The target is the endoribonuclease YbeY, from Bacteria candidate phyla.

Target sequence: MVAVNNLSGLTVDKALIKKIAEVVLKSEKKISQDISIVLVDANKMKDLNQRYRRKNRLTDVLTFPELDIVVCPQAVKNNAKAAKATFKAELARVVIHGILHFLDYDHEAGEKEAEKMRAKEDRYFRNIVFNNK

Starting minibinder: DYEDLESWAKIKARRIARAAGGDPETVAELEALDFDPSSPDFARSVEILKKFFEKFSEKLRPSRGVIELLFAALERAAAQQ

The predicted pose of the binder on its target:
Amino acid sequence: MVAVNNLSGLTVDKALIKKIAEVVLKSEKKISQDISIVLVDANKMKDLNQRYRRKNRLTDVLTFPELDIVVCPQAVKNNAKAAKATFKAELARVVIHGILHFLDYDHEAGEKEAEKMRAKEDRYFRNIVFNNK
Amino acid sequence: DYEDLESWAKIKARRIARAAGGDPETVAELEALDFDPSSPDFARSVEILKKFFEKFSEKLRPSRGVIELLFAALERAAAQQ
């Protein structure tokens, strides 16, 4: 079951977020996996980041294994601007990243493993955002 | 529209049932909860979910901050009814 709840005060495309989660879960053979995606404002994200990562600063996404993916749309918007990308494109990239990180509990981060993760993210991004025709 | 809020509450009810050891009586009780804000059983369902969360809070500690967001959202939905 996929739940998407926007508590951030910013307008976001929840249908896109649900579609991303469903496409990724089906392709990863995890269609029965429960995922909750919660969008929060910048103040709430800073609080969570301090509480659970002990960093008093803004971040765009936090993952809680077996529980939730928390996204901050304001941080995503800031990062999109810095990357010269649209908000929609950067949001899609952050959601794909969050889901794959949530599903893949192998945190042995070698440079080759990080490259494989980024390559998988890029494939999903191209397929979902550009309608791989 | 509250469909996604209901789904979120159901996901957490299942997570709490797993923290309780998957006892069939506990699973059945949590699955019977109604998280539709227009339901006459909504307030009771939220109270029951809160009680189960507190009972198993040590096993749920890593997610407490996120579960608190759920409860705040459920309470706001109740106040709008």

All structures and outcomes here come from a structural model, so they are plausible predictions that no experiment has checked.

## Mutant 1: D4Y/S63Q

D4Y/S63Q is predicted to preserve affinity. In the binder's first helix, D4 hydrogen-bonds to the backbone of target V4 and forms salt bridges with target K14 and K18. Tyrosine trades these for packing against the lysines, while binder D1 picks up a bridge to K14, perhaps compensating. Q63, in the third helix, only grazes the target. The starting design remains the baseline.

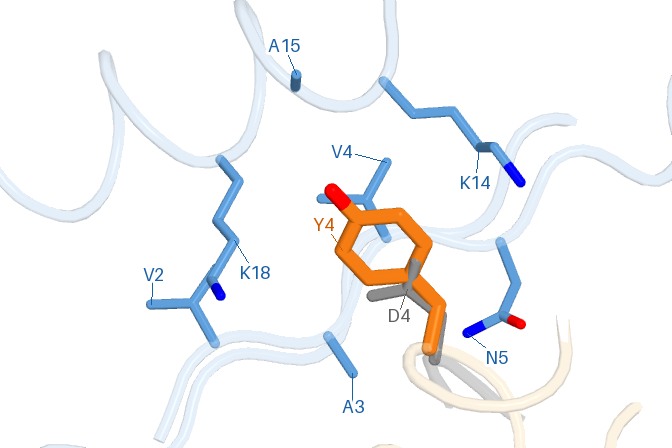
D4Y near target V4, K14 and K18, with the old side chain gray, the new one orange and target residues blue. Throughout, dashed lines are the polar contacts of just the one model drawn; the discussion ignores those that don't recur across predictions.

## Mutant 2: R15N/L69K

The modelled interaction of R15N/L69K loses strength against the baseline. In the first helix, N15 keeps arginine's contact with target L67 and adds a hydrogen bond to the E66 backbone. In the third, K69 leaves target K44 for L7, possibly avoiding a like charge. Binder residues 4 and 5 also lose their backbone bonds to target N5, which may outweigh the gains.

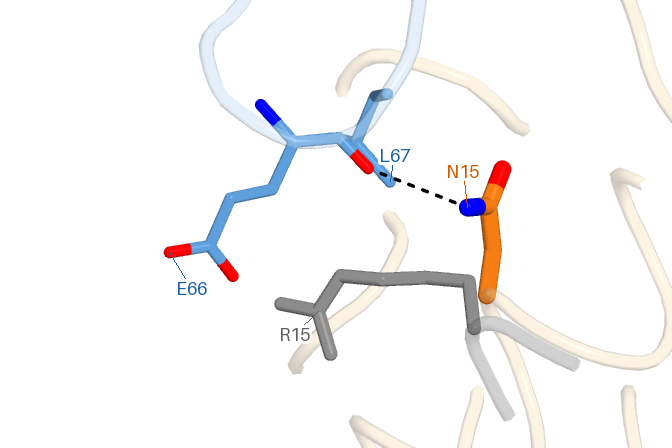
R15N beside target E66 and L67.

## Mutant 3: D4N/W8N

Checked in silico, D4N/W8N looks like a major downgrade. N4 loses both salt bridges and the bond to target V4. Binder W8 lies across target N5, L7 and V38; asparagine keeps its hydrogen bond to S36 but reaches neither L7 nor V38. Since mutant 1 tolerates losing D4, the missing hydrophobic cover is the likelier cause.

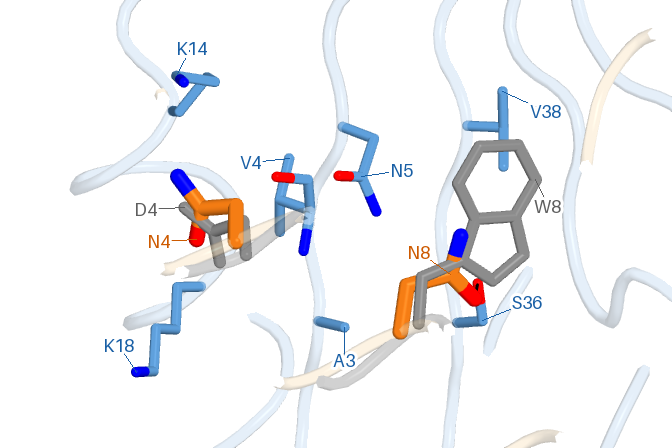
D4N/W8N with target V4, N5, K14, K18, S36 and V38.

## Mutant 4: D4R/R18M

With D4R/R18M, the target is expected to find the binder a much looser partner. R4 gives up the salt bridges and puts a positive charge beside target K14. Binder position 18 makes no lasting contact before or after, so repulsion is the natural suspect.

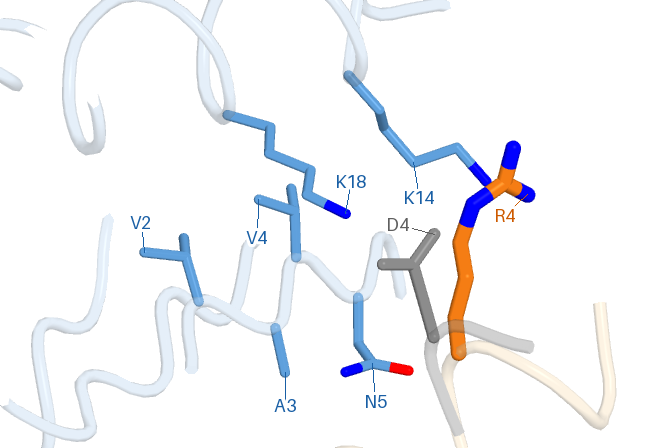
D4R near target K14 and K18.

## Mutant 5: D4W/I11Y

Next is D4W/I11Y, which is predicted to hurt binding badly. Large rings replace both the aspartate and binder I11, a first-helix residue resting against target M1 and D34. The model cannot place this binder reliably, so there are no new contacts to explain the result.

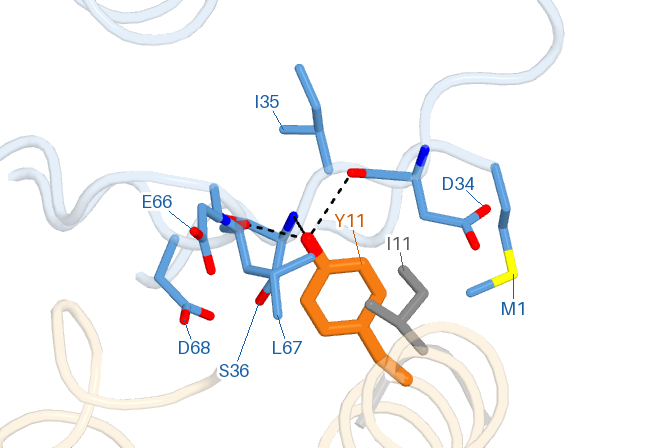
I11Y with target M1, D34, S36 and L67.

## Mutant 6: R15Y/P62F

Computed binding after R15Y/P62F is stronger. Y15 lies against target E66 as well as L67, and binder W8 adds packing with target S36. F62, in the third helix, only brushes target Y52 and F64, much as proline does, plus E66. The broader contact at position 15 may help, though the two mutations cannot be separated. This becomes the baseline.

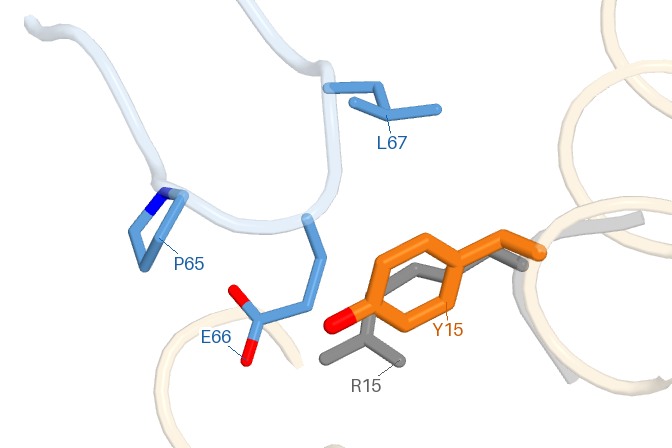
R15Y beside target P65, E66 and L67.

## Mutant 7: D4G/L5V

The model classes D4G/L5V as affinity-preserving. Glycine removes all of D4's side-chain contacts, yet both binder positions keep their backbone hydrogen bonds to target N5. That suggests the main chain matters more here than the salt bridges. The baseline stays.

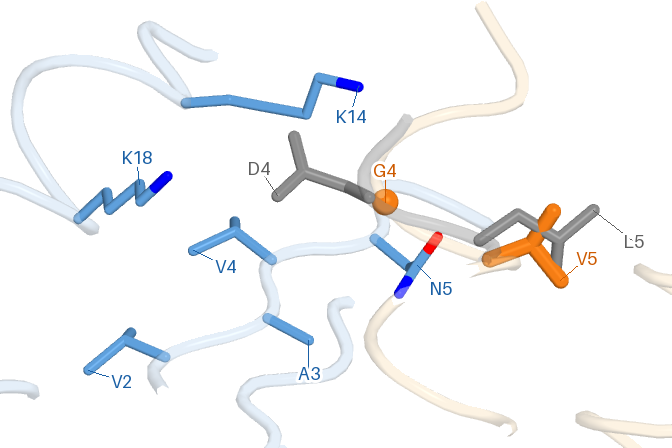
D4G/L5V with target V4, N5, K14 and K18.

## Mutant 8: R61V/L69Y

The predicted interaction of R61V/L69Y falls far below the baseline's. Third-helix V61 turns a glancing contact with target E66 into packing and a backbone bond. Y69 keeps K44, reaches target V40 and L7, and hydrogen-bonds to the L7 backbone. However, binder W8 loses target N5 and L7, and D4 its bond to V4. The new contacts may come at the first helix's expense.

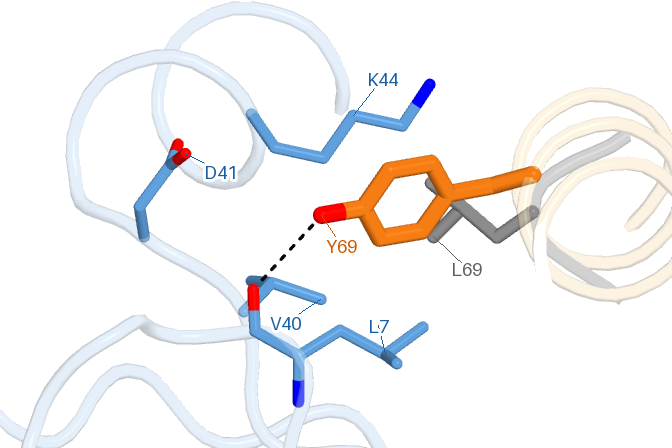
L69Y among target L7, V40 and K44.

## Mutant 9: D4W/R76F

In silico, D4W/R76F looks like a steep downgrade. W4 retains the backbone bond to target N5 and lies against A3, V4 and K18, without aspartate's polar contacts. Neither residue at binder position 76 holds a target contact. Tryptophan may fit poorly, but with tyrosine and glycine both tolerated, the contacts do not explain a drop this large.

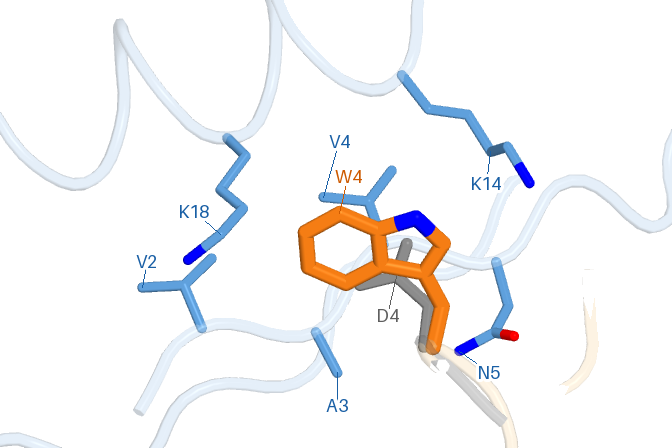
D4W near target A3, V4, N5 and K18.

## Mutant 10: I11D/K12R

I11D/K12R is expected to make the binder a far looser partner. Binder I11 covers target M1, D34 and L67, whereas aspartate only skims A3 and N5. R12 keeps lysine's salt bridge to target D68 but loses its bond to the E66 backbone. The binder shifts, breaking D4's hydrogen bonds to target V4 and N5. Replacing a hydrophobic side chain with an acid near target D34 plausibly drives the move.

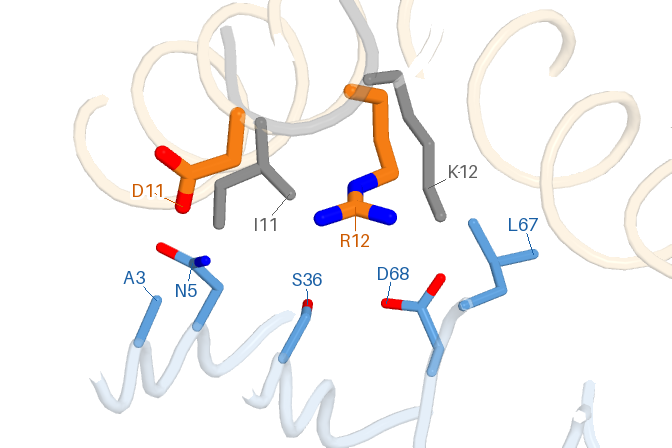
I11D/K12R with target A3, N5, L67 and D68, the old binder laid onto the new pose.

## Mutant 11: F62W/R64E

Now for F62W/R64E, which leaves predicted binding about unchanged. W62 settles against target Y52 more fully than phenylalanine, with no evident benefit. Binder position 64 bonds to Y52 through its backbone, which may be why reversing its charge is tolerated. Neither mutation is kept.

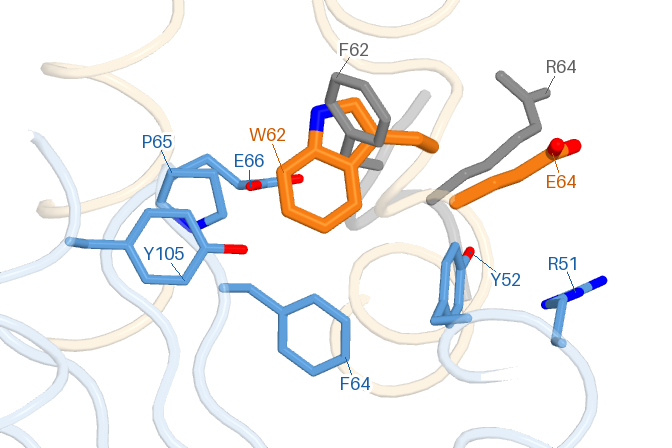
F62W/R64E near target R51, Y52 and F64.

## Mutant 12: S7N/Y15Q

Modelled binding after S7N/Y15Q is stronger. First-helix N7 keeps serine's contact with target M1 but drops A3. Q15 gives up packing with target E66, stays against L67 and hydrogen-bonds to its backbone, a job that suits a flexible amide. Binder K10, I11 and F62 gain packing with target M1, S36 and Y52 respectively, while W8 and I11 shed some contacts. The benefit may be shared across these changes, and both mutations enter the baseline.

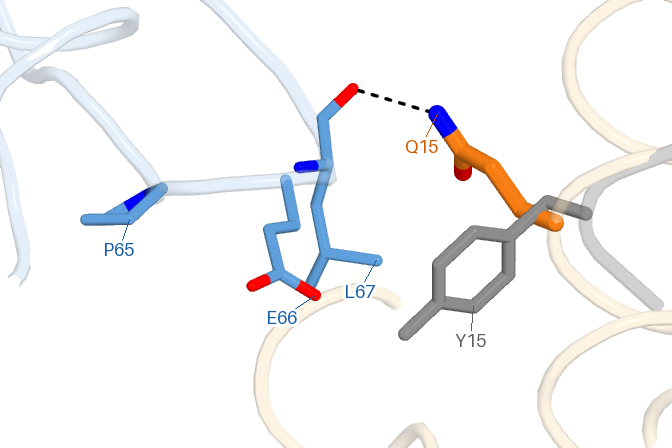
Y15Q beside target P65, E66 and L67.

## Mutant 13: D4E/V66H

The model classes D4E/V66H as affinity-lowering. E4 keeps the hydrogen bonds and the salt bridge to target K18 but loses K14. Third-helix V66 rests against target D68; histidine hydrogen-bonds to it and also reaches L48, F64 and V70. Despite the added contacts, a polar ring may be costly to bury among those hydrophobic residues.

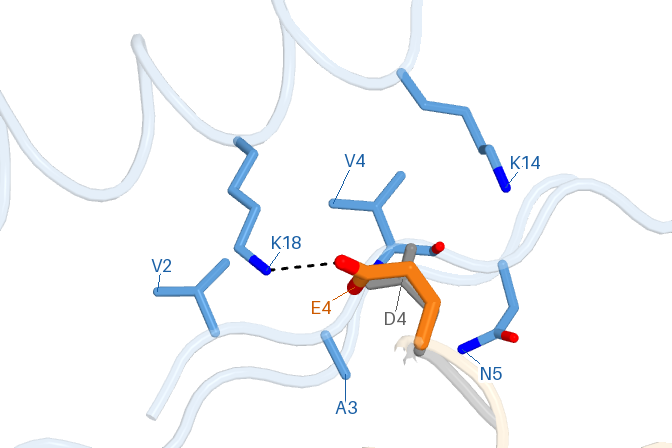
D4E near target V4, N5, K14 and K18.

## Mutant 14: L5A/I11Y

The computed interaction of L5A/I11Y is far weaker than the baseline's. Y11 keeps target M1, D34 and S36, adds L67, and hydrogen-bonds to the E66 and L67 backbones. But A5 loses the backbone bond to target N5, binder W8 leaves target L7, and K10 leaves M1. The bulky ring may unseat the helix, though the smaller residue at position 5 could contribute.

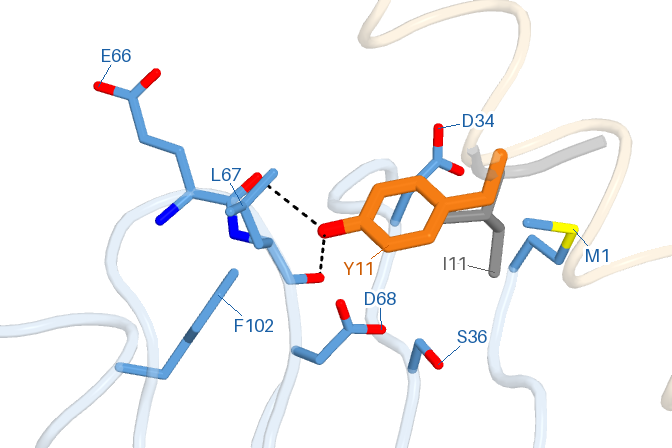
I11Y among target M1, D34, S36, E66 and L67.

## Mutant 15: Q15H/V66H

Checked computationally, Q15H/V66H looks like a downgrade. H15 still touches target L67, but its hydrogen bond moves to the E66 backbone. H66 again bonds to target D68 and contacts L48, F64 and V70. Either histidine could be responsible.

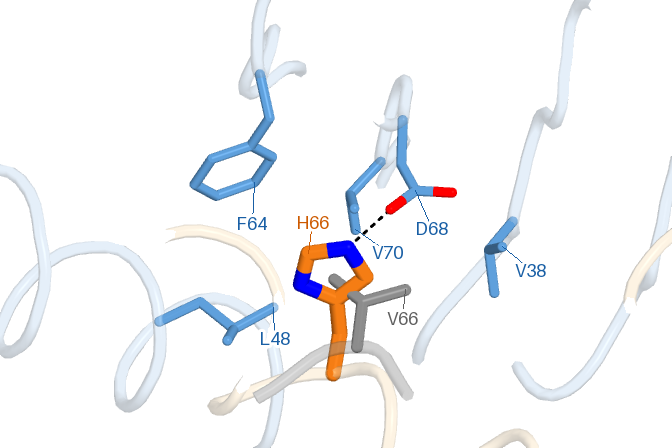
V66H among target L48, F64, D68 and V70.

## Mutant 16: V66H/A72E

With V66H/A72E, the target is predicted to find a looser partner. H66 adds target F64 to valine's D68 contact, this time without a hydrogen bond. Binder position 72 has no stable contact either way. V66H has now fared worse with three different companions, which points to the histidine, although it is never tested alone.

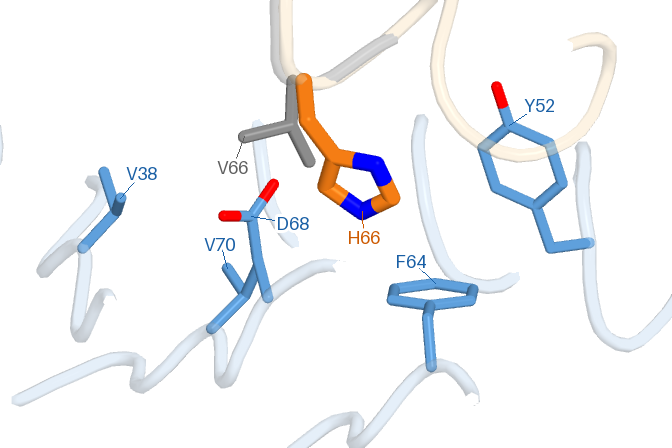
V66H near target F64, D68 and V70.

## The final design

Mutant 12 is the best by predicted binding, differing from the start by S7N/R15Q/P62F.

Final sequence: DYEDLENWAKIKARQIARAAGGDPETVAELEALDFDPSSPDFARSVEILKKFFEKFSEKLRFSRGVIELLFAALERAAAQQ

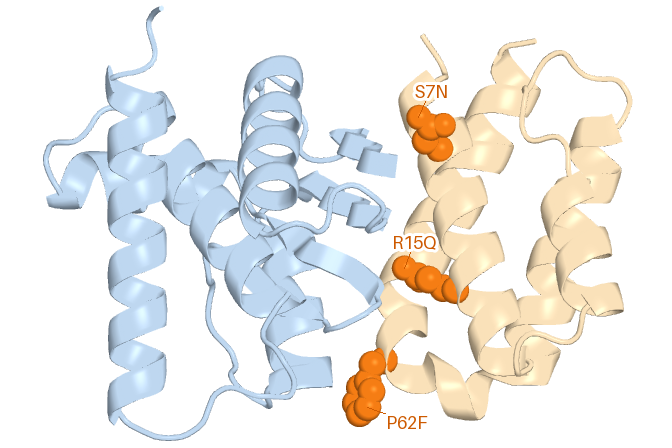
The final complex, with the target pale blue, the binder pale orange and side chains that differ from the start as orange spheres.

## What this target wants

The predictions favor a first helix seated along the target's strands. Binder positions 4 and 5 bond to target N5 through their backbones. A large aromatic at 8 covers target L7 and V38, and a compact hydrophobic residue at 11 meets M1, D34 and S36. Binder K12 and R14 pair with target D68 and D34. At 15, the favored design has glutamine, touching target L67 and bonding to its backbone. Aspartate suits the lysines near position 4, though glycine and tyrosine also appear tolerated.

On the third helix, the predictions favor an aromatic at 62 against target Y52, a small valine at 66 beside D68, and leucine at 69 against K44.

Judging from these paired mutations, avoid arginine or tryptophan at 4, asparagine at 8, aspartate or tyrosine at 11, histidine at 66, and lysine or tyrosine at 69. Extra contacts often accompany weaker predicted binding here, especially when the first helix loses some of its own.